# Antibody mutations against ribosomal protein S17

The target was 30S ribosomal protein S17 from Hydroidolina: MSQFLGQVVGTKMQRTVKVCVNSLQLHPVILKYWNHKKIYFAHDAEEKCREGDLILIRQCRKLSKKKSYKVIDIVEAAPVQTADLKQATGISQSG

The starting antibody Fv, numbered sequentially along each chain, was: VH: EVQLVESGGGLVQPGGSLRLSCAASGFDIIFYMIHWVRQAPGKGLEWVAAINVYLGRTYYADSVKGRFTISADTSKNTAYLQMNSLRAEDTAVYYCSRMLILSDSHVWGQGTLVTVSS VL: DIQMTQSPSSLSASVGDRVTITCRASQDIIRFLAWYQQKPGKAPKLLIYSATSLQSGVPSRFSGSRSGTDFTLTISSLQPEDFATYYCQQSNSHPATFGQGTKVEIK

In silico complex, binder last:
Amino acid sequence: MSQFLGQVVGTKMQRTVKVCVNSLQLHPVILKYWNHKKIYFAHDAEEKCREGDLILIRQCRKLSKKKSYKVIDIVEAAPVQTADLKQATGISQSG
Amino acid sequence: EVQLVESGGGLVQPGGSLRLSCAASGFDIIFYMIHWVRQAPGKGLEWVAAINVYLGRTYYADSVKGRFTISADTSKNTAYLQMNSLRAEDTAVYYCSRMLILSDSHVWGQGTLVTVSS
Amino acid sequence: DIQMTQSPSSLSASVGDRVTITCRASQDIIRFLAWYQQKPGKAPKLLIYSATSLQSGVPSRFSGSRSGTDFTLTISSLQPEDFATYYCQQSNSHPATFGQGTKVEIK
């Protein structure tokens, strides 16, 4: 069964997270590594993931689609976004 | 099955250096973060450093920044803590750990004692 | 850095007592908090992960709860094997800080 590390990029679907899996590939012309991105959809039964989390996903066979994945764990939690916190709490106004 | 084993602890003089190893078995460290946590005699747990092995991203406690370097060798399935410019306050049992956020699959090593003394 | 303020620093209790230990995070850590038990000379043992989820093999007398940034470990009926030091740890951000610990002793 295949498994990947990926970053959560969407959580709007019921019990499903949209996951961006990056791989570093050497670009044959500029000889620099670049990201090769693929999107996976993973089952998050308890809706525990949030955008920006680095998660481990693993292929499972209980879903209707051939290549379905489930969330195994959060490897590294997303940092708190300062801009969103300021907007939600008004911190920039009160100091 | 799933196991972490620390090694490399010992007695070292202040200003000296020591490299700790954390050998993993039963899982591939490239999929996880590996942490170092220390505990001075009679004291509480102190987080020291962590590495996101796949990304190569490293994090350090302020008390060790600039002196300690965490690294990993995926071909040996082993993480390392290089400790330089050691001080008496670095005396502790050092644990390595695989910590997870959503599951109970945490793994801790047995610990290795580092003593920094003249 | 996120500070984890754990209280009390120690307590004495009798077998059968209900014991409550608290941790307060200095910032929001969502549910990314773990509780550990540690006995002398041993590595920490995970009790509670994700603030409220019981580790496999841990007795059901242990429970965790969350109210905002306040987290509580409860032992509903203290047993002789529960005398240990307990730590909370946040895993929301680095450094993944621990509380100062709570030593639980028998009266």

All the structures and effects you will meet here were computationally predicted and assessed at the binding interface, not measured.

## Heavy-chain S103N

We began in CDR-H3 with heavy-chain S103N, which was a better predicted binder than the starting design. Serine had hydrogen-bonded to target D73 through both backbone and side chain. Asparagine bonded to the backbone of target I72 instead, while heavy-chain I101 lost its backbone bond to target I74 and its packing against E76 and A77. Perhaps the longer amide suited the target's strand better, but the contacts alone did not explain the gain. This became the baseline.

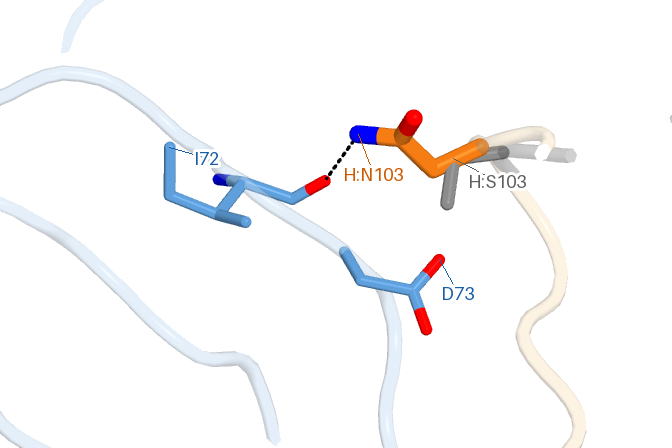
Heavy-chain S103N near target I72 and D73, with the old side chain gray, the new one orange and target residues blue. Dashes in these pictures mark polar contacts in a single prediction; a bond that most other predictions lack is treated as absent in the text.

## Light-chain F32Y + N92L

Light-chain F32Y + N92L was expected to enhance affinity. In CDR-L1, phenylalanine had rested against target I74 and A77, and tyrosine kept only A77. In CDR-L3, asparagine had just grazed target A77 and V80, whereas leucine settled against V80. Pairing leucine with valine plausibly buried more nonpolar surface, though we could not divide the credit between the mutations. Both joined the baseline.

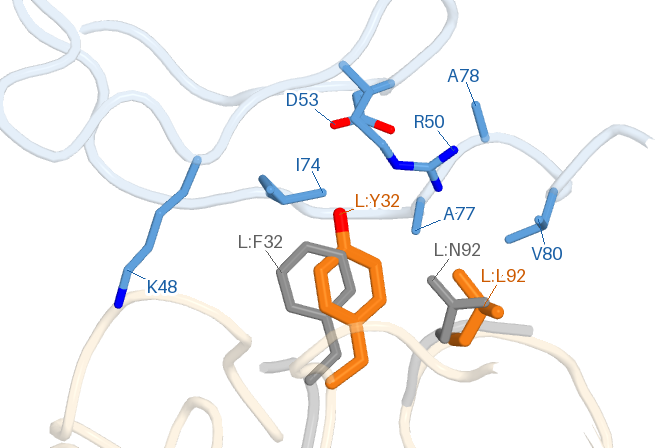
Light-chain F32Y + N92L with target residues including I74, A77 and V80.

## Heavy-chain R57D

With heavy-chain R57D, the design ranked lower. This CDR-H2 arginine had only brushed target E76, but aspartate put a negative charge beside that glutamate. Repulsion probably outweighed the hydrogen bonds gained elsewhere, from light-chain R31 to the target K48 backbone and from light-chain H94 to target E76. Arginine stayed.

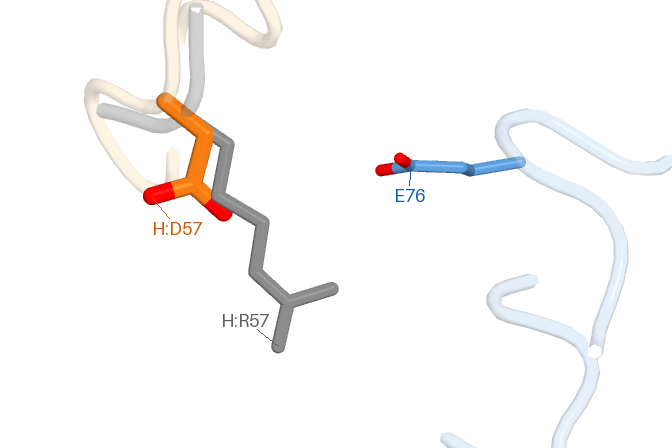
Heavy-chain R57D beside target E76.

## Heavy-chain L102V

Back in CDR-H3, heavy-chain L102V ranked about level with the baseline. Like leucine, valine lay against target K48, D73 and I74 and hydrogen-bonded to D73 through its backbone. Apparently the smaller hydrophobic side chain could do the same job. With no advantage to the swap, leucine remained.

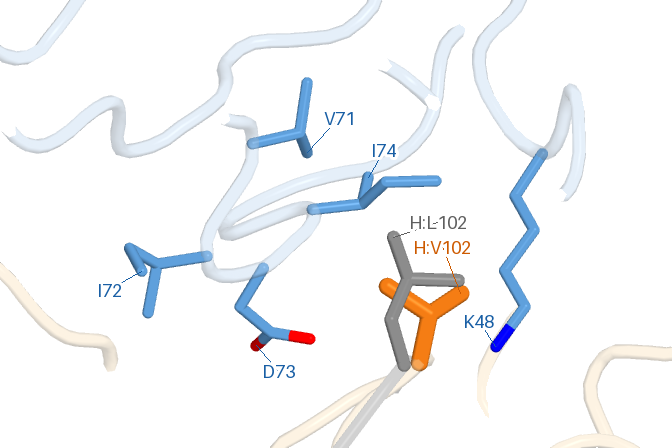
Heavy-chain L102V among target K48, V71, I72, D73 and I74.

## Heavy-chain L102M + light-chain R31Q

Heavy-chain L102M + light-chain R31Q made a poorer predicted binder. Methionine kept leucine's contacts and also reached target V71. In CDR-L1, arginine had leaned on target K48 despite their shared positive charge; glutamine removed that repulsion but hardly met the lysine. The lost packing may have mattered, or methionine's flexibility may have carried a cost. Neither mutation was kept.

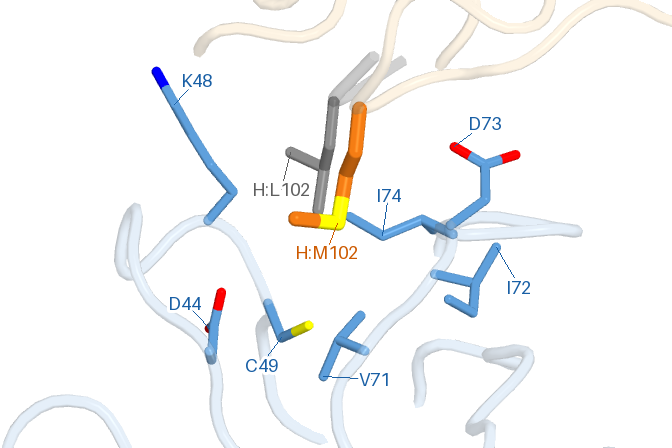
Heavy-chain L102M with target residues including K48, V71, D73 and I74.

## Heavy-chain F31Q

Heavy-chain F31Q, in CDR-H1, was expected to reduce affinity. The phenylalanine had covered target Q3, L5 and L56. Glutamine held on to L56 and hydrogen-bonded to Q3's side chain and backbone, but let go of L5.

Elsewhere, heavy-chain Y32 gained a bond to target Q3, heavy-chain L100 met target V75, and heavy-chain I101 recovered its backbone bond to target I74, while light-chain S50 lost a bond to target K48. Notice that the new hydrogen bonds did not rescue this candidate. Polar groups must give up water to pair, and the ring was probably a better cover for the leucines. We kept phenylalanine.

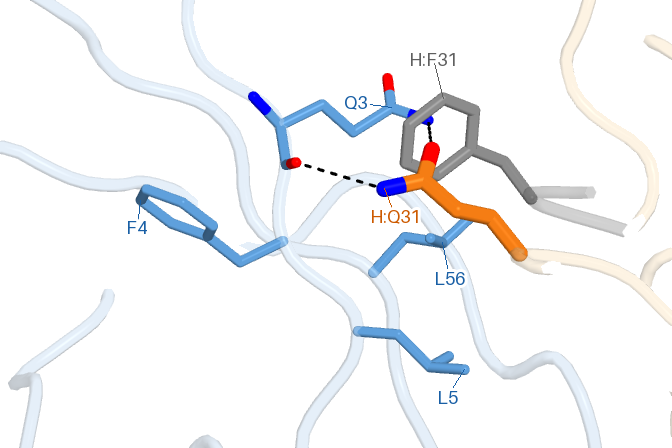
Heavy-chain F31Q against target Q3, F4, L5 and L56.

## Heavy-chain Y59T + light-chain I30V

The candidate carrying heavy-chain Y59T + light-chain I30V ranked lower. The CDR-H2 tyrosine had both hydrogen-bonded to target E76 and lain against it, and the CDR-L1 isoleucine had rested on target R50. Neither shorter replacement kept a consistent hold on the target, and light-chain R31 also slipped off target K48. Lost reach was the likely problem, at either site or both. The baseline stood.

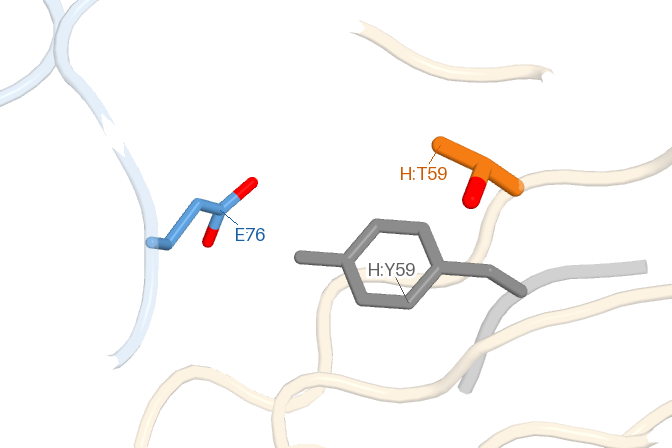
Heavy-chain Y59T near target E76.

## Heavy-chain I101Y + light-chain Y32L

Reduced affinity was predicted for heavy-chain I101Y + light-chain Y32L. In CDR-H3, tyrosine preserved isoleucine's backbone bond to target D73 and its packing on I74, and spread onto V75 and A77. On the light chain, leucine scarcely reached target A77, where tyrosine had sat. Losing that ring may have hurt, or the bulkier heavy-chain residue may have fitted awkwardly. Both were set aside.

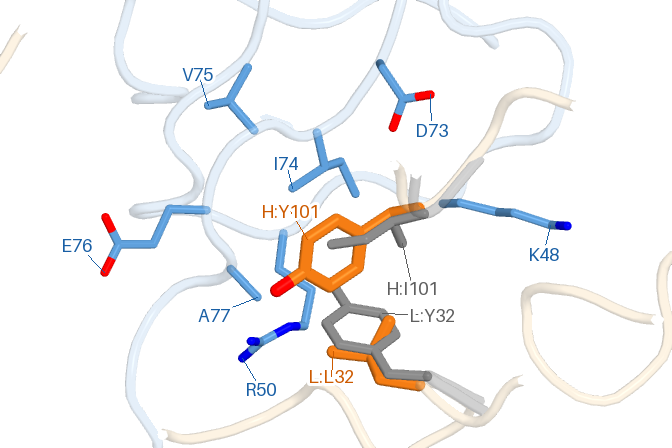
Heavy-chain I101Y + light-chain Y32L with target residues including D73, I74, V75 and A77.

## Heavy-chain Y59N

Heavy-chain Y59N, on its own, was a poorer predicted binder. Asparagine can donate hydrogen bonds, but it made only glancing contact with target E76, losing both the bond and the packing that tyrosine had supplied. Together with the earlier threonine, this suggested that the position needed a donor with tyrosine's reach. Tyrosine stayed.

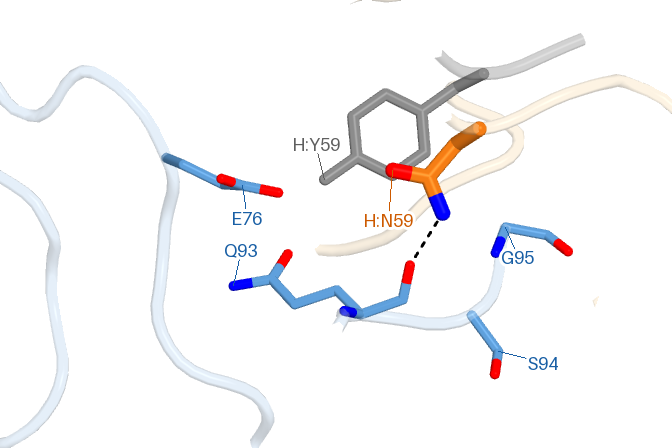
Heavy-chain Y59N with target E76, Q93, S94 and G95.

## Heavy-chain L100T

Heavy-chain L100T was expected to leave affinity essentially unchanged. At this CDR-H3 position, leucine and threonine both rested against target D73. A charged aspartate offers a large hydrophobic side chain little to bury, which may be why a smaller, more polar one served equally well. The baseline kept leucine.

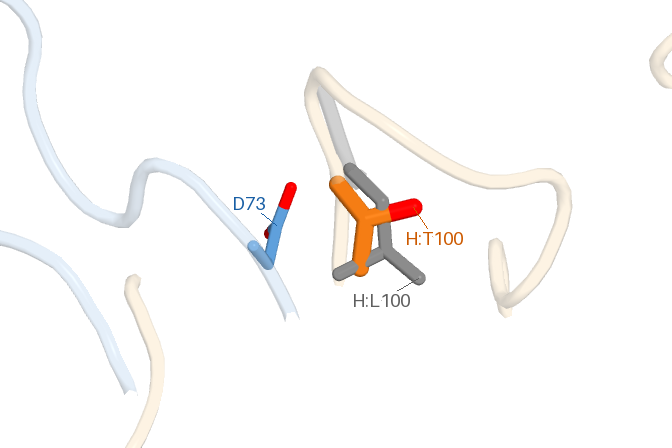
Heavy-chain L100T beside target D73.

## Heavy-chain L102N + light-chain Y32F

Combining heavy-chain L102N + light-chain Y32F gave a candidate that ranked lower. Asparagine retained the backbone bond to target D73 and the packing on K48 and I74, but no longer packed against D73. The restored phenylalanine touched target R50 as well as A77. Meanwhile, heavy-chain I101 regained target E76 and A77, and heavy-chain N103 leaned on target D73.

So the contacts gave no clear explanation. A polar amide beside target I74 may have been unfavorable, or the tyrosine hydroxyl may have been useful. We carried neither mutation forward.

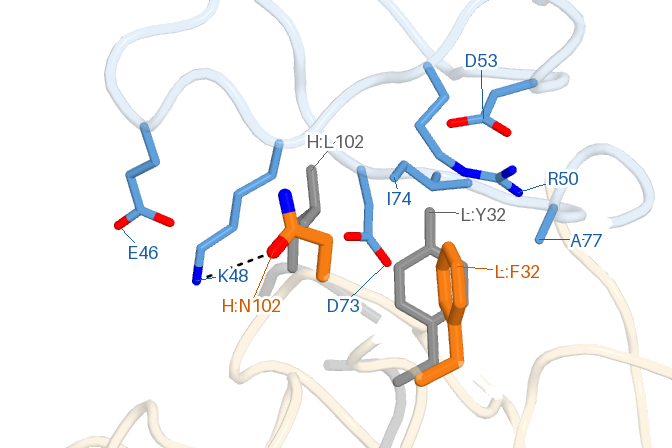
Heavy-chain L102N + light-chain Y32F with target residues including K48, R50, D73, I74 and A77.

## Heavy-chain Y54L

For heavy-chain Y54L, in CDR-H2, predicted affinity stayed about the same. Leucine sat against target L5 as tyrosine had, but could not hydrogen-bond to the backbone of target N22. Heavy-chain F31 also lost touch with target L5. Nonpolar cover from position 54 seemed sufficient, with that hydrogen bond adding little. Tyrosine remained in the baseline.

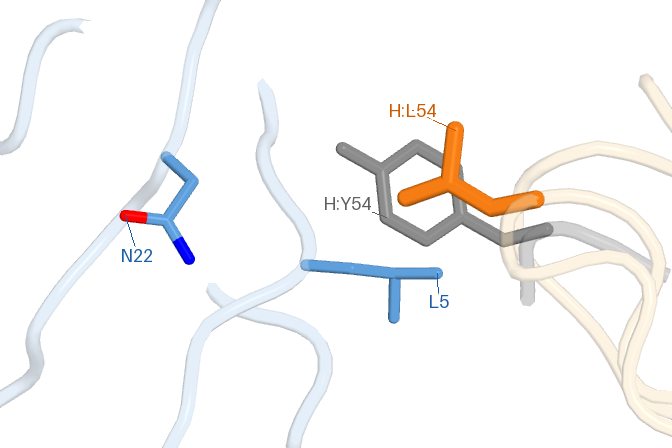
Heavy-chain Y54L near target L5 and N22.

## Heavy-chain Y32D

Heavy-chain Y32D was expected to reduce affinity. The CDR-H1 tyrosine had lain against target L56, while aspartate left that leucine and only skimmed target V75. A short, charged side chain was probably a poor substitute for a ring on this hydrophobic surface, and we did not keep it.

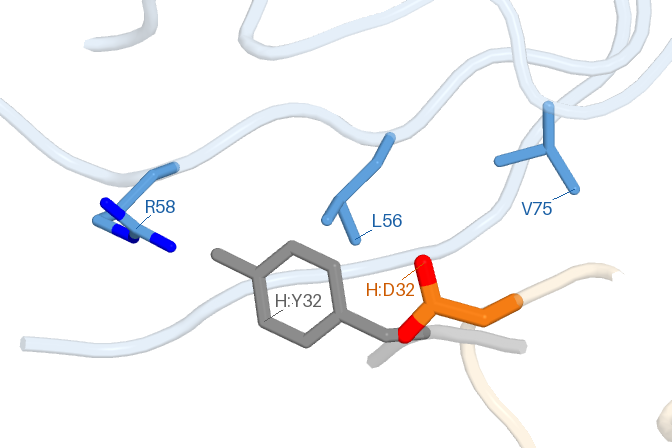
Heavy-chain Y32D among target L56, R58 and V75.

## Light-chain R31F

Light-chain R31F ranked higher than the baseline. Recall that this arginine had pressed its positive charge close to target K48. Phenylalanine kept the packing against the lysine, removed the like charge and reached target I74 too. The earlier glutamine, tested alongside another mutation, had shed both charge and packing, so the benefit here probably came from being neutral while still filling the space.

There were losses: heavy-chain M33 left target E76, light-chain I30 left target R50, and light-chain S50 gave up its bond to target K48. Even so, this became the baseline.

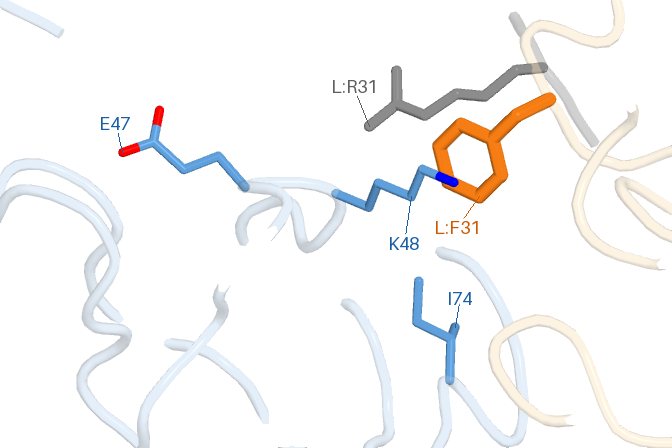
Light-chain R31F with target E47, K48 and I74.

## Heavy-chain M33W

Heavy-chain M33W produced a poorer predicted binder. Tryptophan kept this CDR-H1 methionine's packing on target V75 and added a hydrogen bond to its backbone. Heavy-chain Y32 also gained a bond to target R58, and light-chain S50 bonded to target K48 through its backbone.

However, heavy-chain N52 and Y59 both lost their bonds to target E76, and heavy-chain F31 came away from target Q3. The large indole may have displaced its neighbors, costing more than it gained. Methionine stayed.

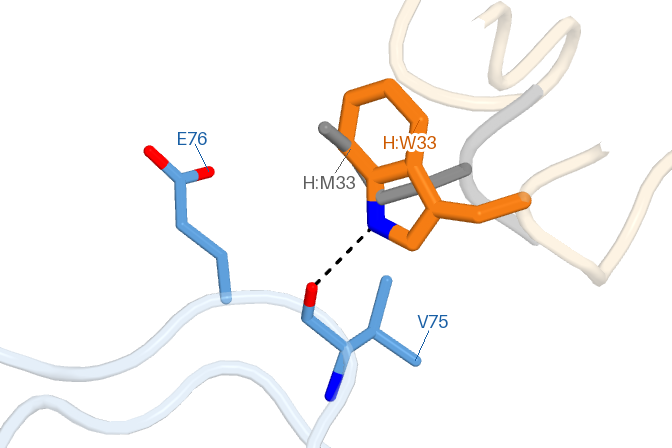
Heavy-chain M33W beside target V75 and E76.

## The resulting design

The best design carried heavy-chain S103N with light-chain R31F + F32Y + N92L. It ranked far higher than the start, although confidence in its predicted interface was only moderate.

Its sequence was: VH: EVQLVESGGGLVQPGGSLRLSCAASGFDIIFYMIHWVRQAPGKGLEWVAAINVYLGRTYYADSVKGRFTISADTSKNTAYLQMNSLRAEDTAVYYCSRMLILNDSHVWGQGTLVTVSS VL: DIQMTQSPSSLSASVGDRVTITCRASQDIIFYLAWYQQKPGKAPKLLIYSATSLQSGVPSRFSGSRSGTDFTLTISSLQPEDFATYYCQQSLSHPATFGQGTKVEIK

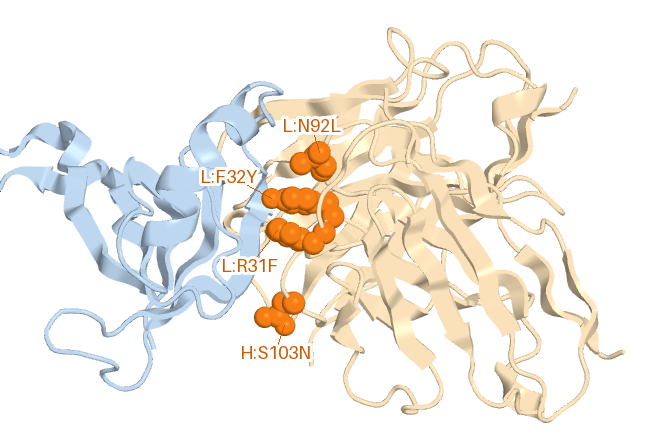
The whole final complex, with the target pale blue, the binder pale orange and side chains that differ from the start as orange spheres.

## What the predictions favored

So what did this target want? Along its strand, the predictions favored CDR-H3 anchoring, with heavy-chain I101 and L102 bonding through their backbones to target D73, and heavy-chain N103 reaching the backbone of target I72. Heavy-chain position 102 accepted leucine or valine, and position 100 leucine or threonine.

Around target E76, they favored hydrogen-bond donors at heavy-chain N52 and Y59, with heavy-chain R57 forming a salt bridge in the final model. Negative charge at 57, short side chains at 59 and tryptophan at neighboring heavy-chain position 33 were choices to avoid.

Elsewhere, the preference was for nonpolar cover: rings at heavy-chain 31 and 32 over target L5 and L56, and tyrosine or leucine at heavy-chain 54. Light-chain Y32 and L92, favored as a pair, covered target A77 and V80. Against target K48 and I74, light-chain 31 did better with a neutral ring than with arginine. Above all, the predictions argued against placing like charges together, or trading established packing for extra hydrogen bonds.